# Mutating a minibinder against a DUF4351 domain-containing protein

The target was a DUF4351 domain-containing protein from Oscillatoriophycideae.

Target sequence: MFALGDLRETRVYQEGRQAEGTELVLRLLHRRLGAIAPQQQQQILALPLAQLEELAEALLDWHSPAELTRWLAEHPTVANSV

Starting minibinder: SLEEDLEEFDIGAQLIPLMAKLSPPRRQIELIRRIFEKVRRKVENPRIVEELRRIAESYIRELERELQ

A model of the two together, with the target as the first chain:
């Protein structure tokens, strides 16, 4: 049993926080840009935390889906490297 | 317009709490400041800027407390 102060350092807690963050970023992208293609959504779900943070900051400057498409092309997923 | 200002405010007000939760406090303070500055540059109404500033400072104070 963990002390509550240590919970934030566990992998399960951090994975839960990142999942919540990714869901919020997807909602904000949808709100700002409209529909997100399913493949783009999967790529965003797979981002490491640092890139999720960069995406969250970058979306503040975007007004069109083309900017998301370009950003994702610059951050390819592991699946694209096969 | 006021509607555009409120849209930018709403996005910033959701992003700032998210950044406060994701990483160790020192980096998150820097991210919150950068998010605030980007929104401030887009928002014309200074009262809306001040409201977002209060939100950002509240989260920064919490993070600074965790650094003790």
């Amino acid at each position: 049993m963990f002390a509550l102060g240590d919970l934030r350092e566990t992998r399960v807690y951090q994975e839960g926080r990142q999942a919540e963050g990714t869901e919020l970023v997807l909602r904000l992208l949808h709100r700002r840009l409209g529909a997100i293609a399913p493949q783009q959504q999967q790529q965003i779900l797979a981002l490491p935390l640092a890139q999720l943070e960069e995406l969250a900051e970058a979306l503040l400057d975007w007004h069109s889906p083309a900017e998301l498409t370009r950003w994702l092309a610059e951050h390819p997923t592991v699946a694209n490297s096969v | 317009s006021l509607e555009e200002d409120l849209e930018e405010f709403d996005i910033g007000a959701q992003l700032i709490p998210l950044m406060a939760k994701l990483s160790p406090p020192r980096r998150q303070i820097e991210l919150i400041r950068r998010i605030f500055e980007k929104v401030r540059r887009k928002v014309e109404n200074p009262r809306i800027v001040e409201e977002l500033r209060r939100i950002a400072e509240s989260y920064i104070r919490e993070l600074e407390r965790e650094l003790q």

All structures and all shifts in binding described here were predicted by computation, and none was checked by experiment.

## Round 1: E7Y

E7Y, in the binder's first helix, was predicted to be tolerated, with binding about level with the starting design. The glutamate had formed a salt bridge with target R31, whereas the tyrosine rested against that arginine. An aromatic ring can make a good partner for an arginine side chain, so one interaction may have substituted for the other. The starting design remained the incumbent.

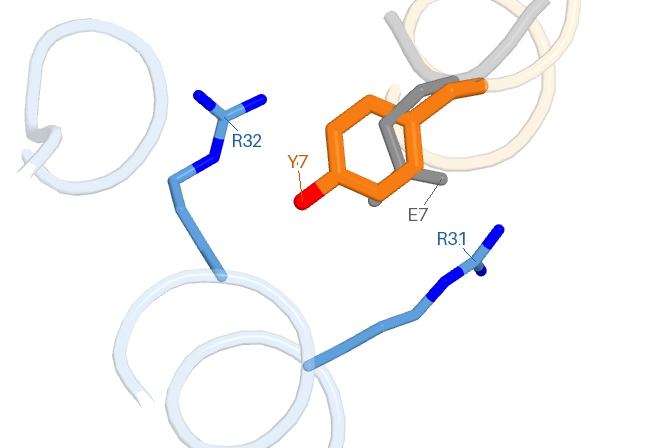
E7Y near target R31 and R32, with the old side chain in gray, the new one in orange and target residues in blue. Here and below, any dashes link polar atoms that lie close in one sampled model; some don't hold up in repeat predictions, and the text doesn't count them.

## Round 2: E8G

Computed binding went down with E8G, one step further along helix 1. E8 had made a salt bridge to target R32, and glycine kept no stable contact with the target. The neighboring bridge from binder E7 to target R31 also disappeared, although binder I11 picked up target L60. Lost charge pairing was a likely cause, perhaps compounded by glycine's tendency to loosen a helix. The mutation was dropped.

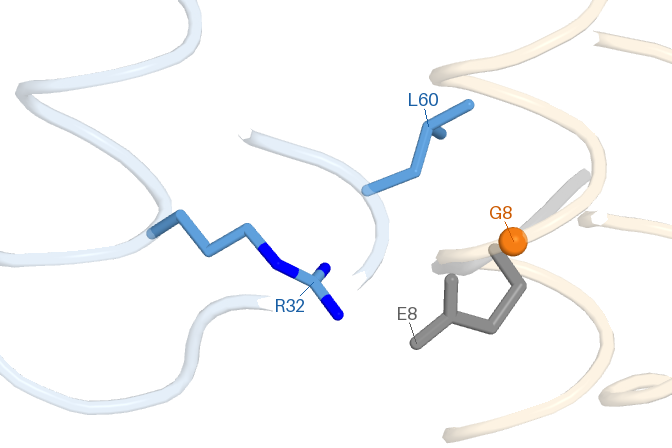
E8G with target R32 and L60.

## Round 3: Q14F

Predicted affinity was far lower for Q14F, also in helix 1. The glutamine had lain against target L24, and a phenylalanine might seem a natural match for a leucine. However, the mutant could not be placed reliably, so there were no new contacts to explain the loss. The rigid ring may simply have been too bulky for the site. The incumbent kept Q14.

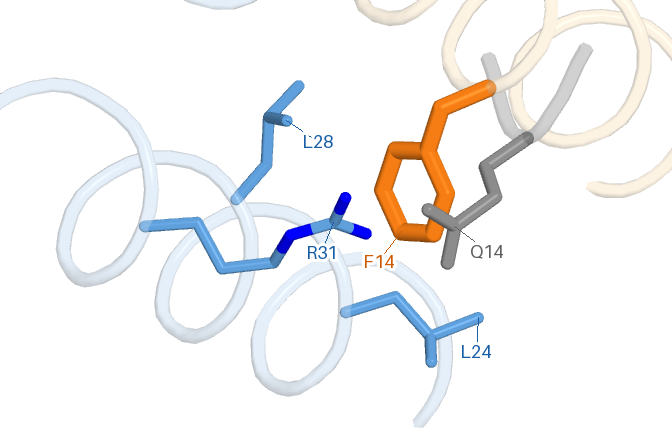
Q14F with target L24, L28 and R31.

## Round 4: R34Y

In helix 2, R34Y was predicted to be damaging. The arginine had both leaned on target E57 and paired with its negative charge. Tyrosine preserved the touch but could not form the salt bridge.

Binder R27 and L31 gained contacts with target E57, including a salt bridge from R27. Meanwhile, binder K38 lost its packing and backbone hydrogen bond to that glutamate, and binder L15 lost target A56. The replacements apparently did not cover the losses, and R34 stayed.

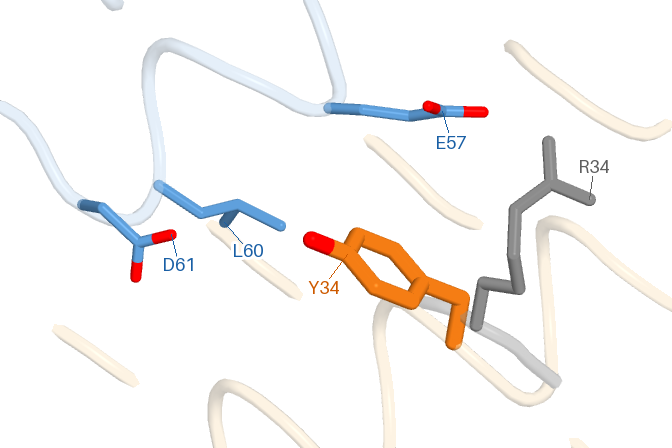
R34Y with target E57, L60 and D61.

## Round 5: S23G

With S23G, in the loop after helix 1, computed binding went up by a large margin. Serine had hydrogen-bonded to target E53, while glycine had no lasting contact of its own. Elsewhere, binder L18 reached target E20 and binder M19 reached target A56, though binder K38 lost its salt bridge to target E57.

Glycine allows backbone angles that other residues resist, so it may have let the loop turn more comfortably and seat the end of helix 1 against the target. The S23G design became the incumbent.

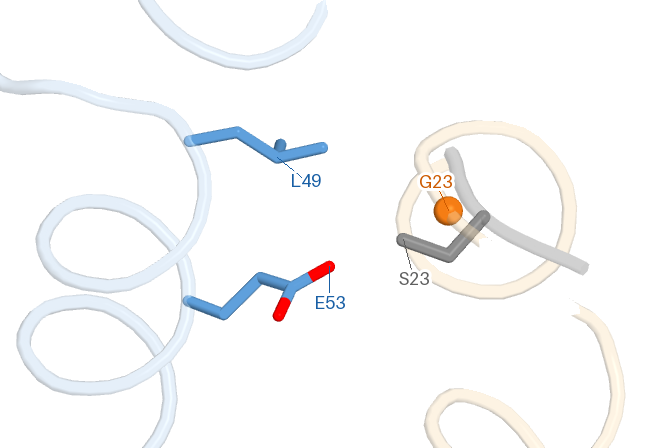
S23G with target L49 and E53.

## Round 6: V39S

V39S in helix 2 left predicted affinity essentially unchanged from the new incumbent. Valine had only grazed target L60, and serine did the same. Exchanging a hydrophobic side chain for a small polar one probably mattered little because the position lay at the fringe of the interface. The mutation was not carried forward.

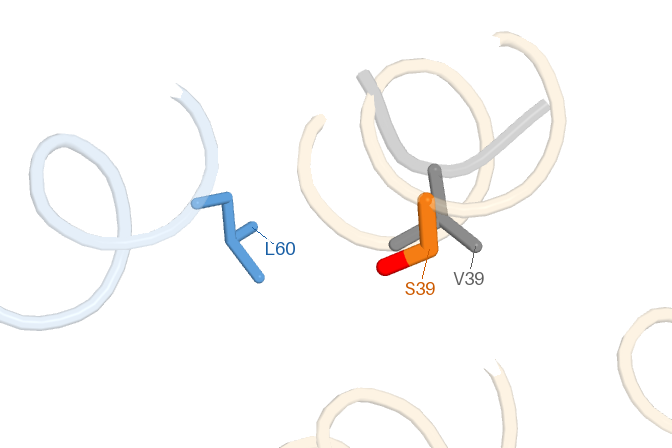
V39S with target L60.

## Round 7: Q28Y

Q28Y, early in helix 2, lowered predicted affinity. In the incumbent, Q28 hydrogen-bonded to target E53. Tyrosine kept such a bond and also pressed against E53, and binder E7 gained packing with target R31. However, binder M19 came away from target A56, and binder L22 from target L49. One reading is that the larger ring improved its own contact while disturbing the hydrophobic packing nearby. The incumbent was retained.

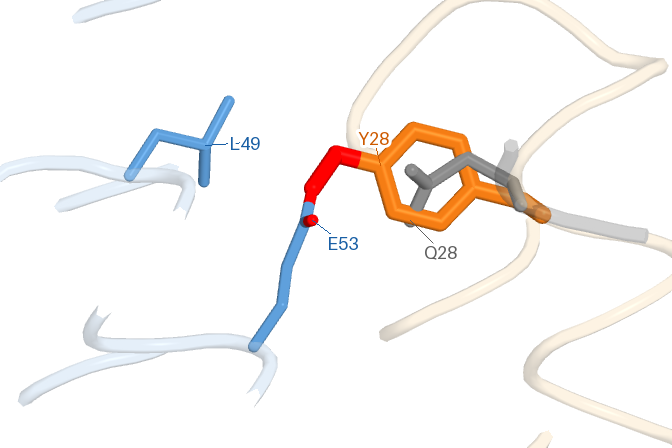
Q28Y with target L49 and E53.

## Round 8: R34K

Computed binding fell with R34K in helix 2. Lysine carried the same charge and still touched target E57, but it did not reproduce arginine's salt bridge. Binder K38 regained its own bridge to E57, while binder L18 lost target E20. Arginine's longer reach and broad guanidinium group probably suited the geometry here in a way that positive charge alone did not. R34 was kept.

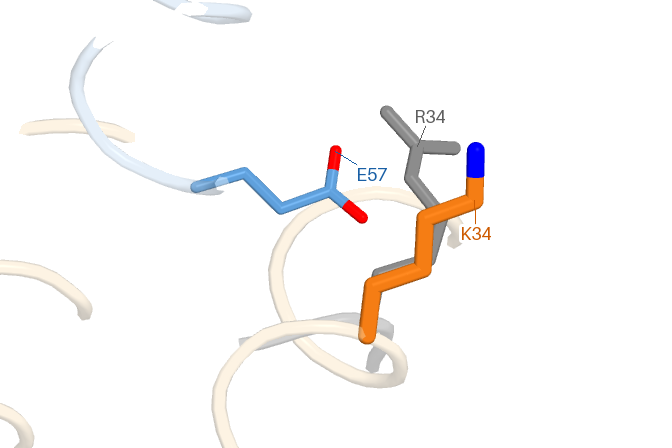
R34K with target E57.

## Round 9: I35W

I35W, at the next position of helix 2, was predicted to be severely damaging. Isoleucine had made a hydrophobic contact with target L60. The tryptophan variant yielded no trustworthy bound arrangement, so its contacts could not be read. Crowding by the much larger indole was a plausible cause, though only an inference. The incumbent kept I35.

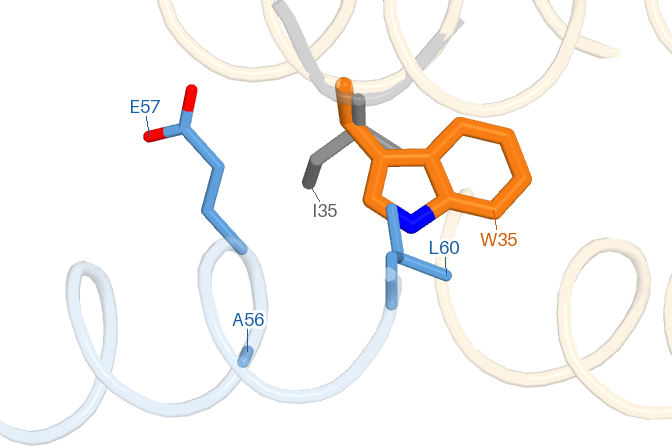
I35W with target A56, E57 and L60.

## Round 10: L15M

Predicted affinity held about steady with L15M in helix 1. Leucine had nestled among target L28, A56 and L60, and methionine retained those partners while extending to L59. A flexible nonpolar chain of similar volume seemed to fill this hydrophobic patch equally well. The added contact brought no clear benefit, so L15 stayed.

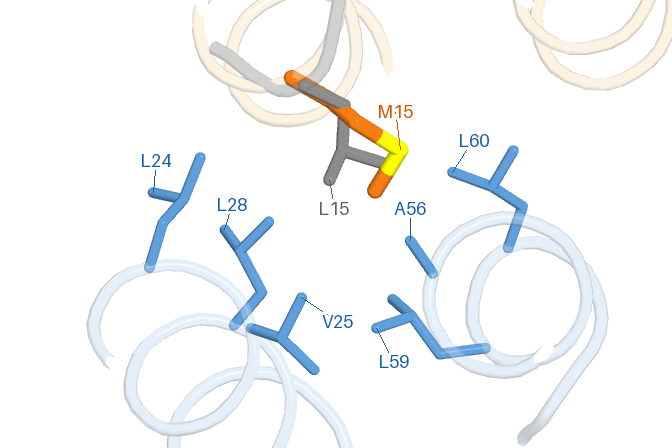
L15M with target L28, A56, L59 and L60 among the surrounding residues.

## Round 11: L15G

L15G sent computed binding sharply down. Where leucine had engaged target L28, A56 and L60, glycine only brushed L28. The loss spread along the binder: I11, L18 and L22 gave up their contacts with target L28, E20 and R17, respectively. Removing the side chain probably left a hollow in the hydrophobic center of the interface, and it may also have destabilized helix 1. The mutation was discarded.

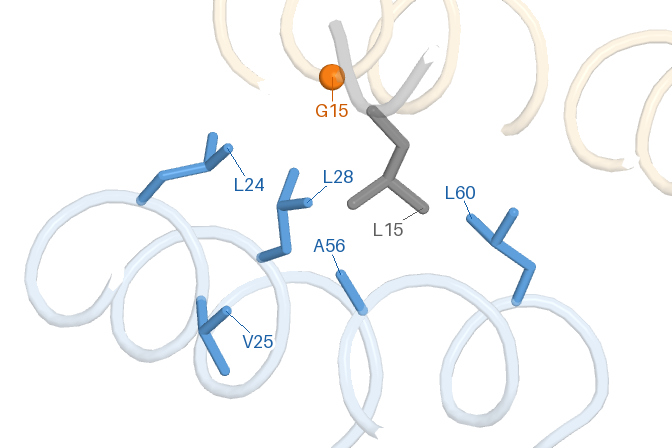
L15G with target L24, V25, L28, A56 and L60.

## Round 12: L15W

For L15W, predicted affinity was far below the incumbent's. Tryptophan still contacted target L28, A56 and L60, and it added a hydrogen bond to the A56 backbone, while binder K38 lost its hydrogen bond to the backbone of target E57.

Those changes alone did not explain so large a drop. Taken with the methionine and glycine results, it suggested a site suited to a medium-sized side chain, where an indole fitted only with strain. Leucine was retained.

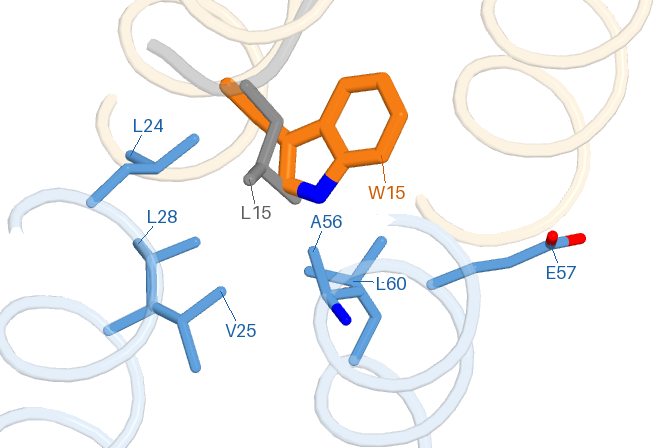
L15W with nearby target residues including L28, A56, E57 and L60.

## Round 13: R34P

The helix 2 mutation R34P was predicted to be damaging. Proline stayed in contact with target E57 but offered it no charge. Binder K38 formed a salt bridge to E57 instead, and binder Q28 lost its hydrogen bond to target E53. Proline may have distorted the helix, but the simpler inference was the one shared with tyrosine and lysine: each lost the bridge from position 34. The incumbent stood.

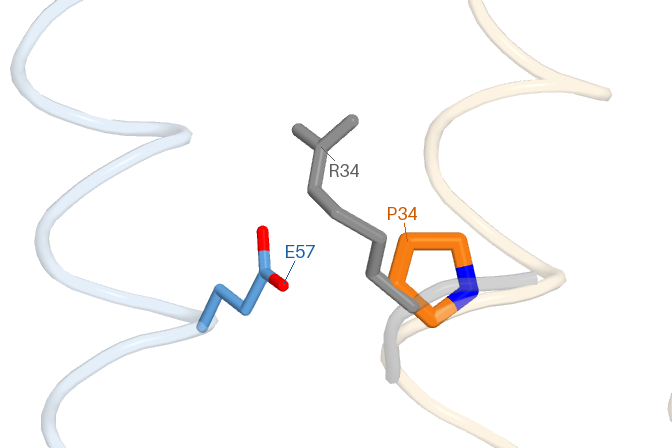
R34P with target E57.

## Round 14: Q28G

Q28G, near the start of helix 2, was predicted to be advantageous. Glycine gave up the glutamine's hydrogen bond to target E53 and made no persistent contact in its place. Binder K38 recovered its salt bridge to target E57, while binder L18 and M19 lost target E20 and A56, respectively.

The contacts did not clearly account for the gain. Since tyrosine had lowered computed binding here, less bulk near target E53 may have helped. The contacts lost were also the ones that had appeared with S23G, which cautioned against giving them much credit for that earlier gain. Q28G joined S23G in the new incumbent.

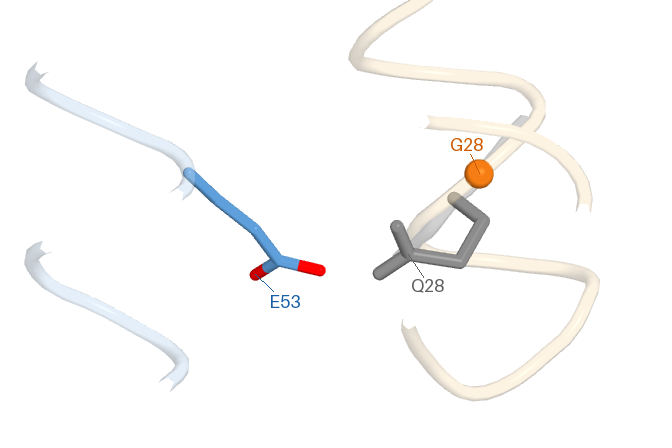
Q28G with target E53.

## Round 15: E66L

E66L, in helix 3, made no appreciable difference to computed binding. Neither glutamate nor leucine engaged the target consistently, which probably explained why removing a charge had so little effect. Binder M19 gained a contact with target E53 without evident benefit, and the mutation was not adopted.

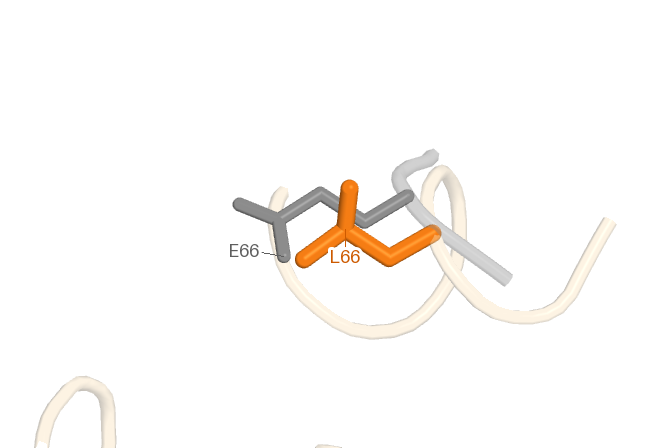
E66L, with no target residue close enough to be drawn.

## Round 16: E8R

Predicted affinity was lower with the charge reversal E8R in helix 1. The salt bridge to target R32 gave way to positive charges sitting close together. The new arginine found a hydrogen bond to target H63, but binder K42 lost its bond to the backbone of target L60. As with E8G, losing the acidic partner for target R32 was the likely problem, here perhaps with added repulsion. E8 stayed.

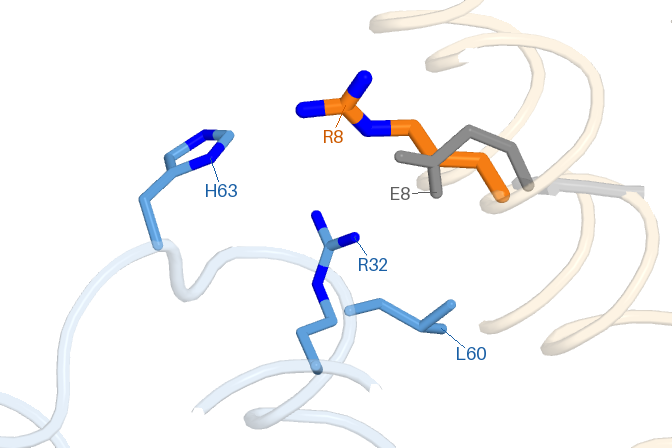
E8R with target R32, L60 and H63.

## The final design: S23G and Q28G

The best design carried S23G and Q28G. Its predicted affinity was far higher than that of the start, and its interface was modelled with confidence.

Final sequence: SLEEDLEEFDIGAQLIPLMAKLGPPRRGIELIRRIFEKVRRKVENPRIVEELRRIAESYIRELERELQ

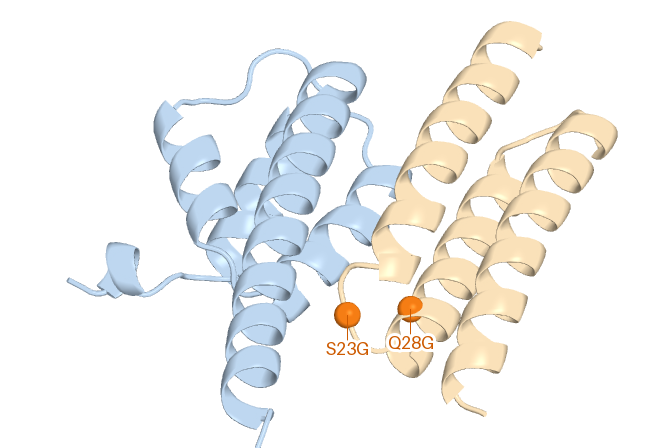
The final complex, with the target in pale blue, the binder in pale orange and the changed positions, S23G and Q28G, as orange spheres.

## What this target wants from a binder

The predictions favored medium-sized hydrophobic side chains over target L28, A56 and L60, a patch covered by binder I11, L15 and I35. Position 15 accepted leucine or methionine, whereas glycine there, or tryptophan at 15 or 35, sharply reduced computed binding. Binder Q14, L18 and L22 extended the contact surface toward target L24, G21 and L49, and glutamine was much preferred to phenylalanine at 14.

Around that core, the predictions favored complementary charges. Binder E7, E8 and D10 faced target R31 and R32, with the acid at 8 worth preserving and the one at 7 replaceable by tyrosine. Binder R34 and K38 paired with target E57, and K38 also with D61. Arginine outperformed every alternative tried at 34, including lysine.

Near target E53, the models preferred glycine at binder positions 23 and 28, even at the cost of hydrogen bonds, and binder R27 supplied a salt bridge to E53 in the final complex. The changes to avoid, by these predictions, were aromatic bulk at 14, 15, 28 or 35, an empty position 15, and loss of the salt bridges from 8 and 34.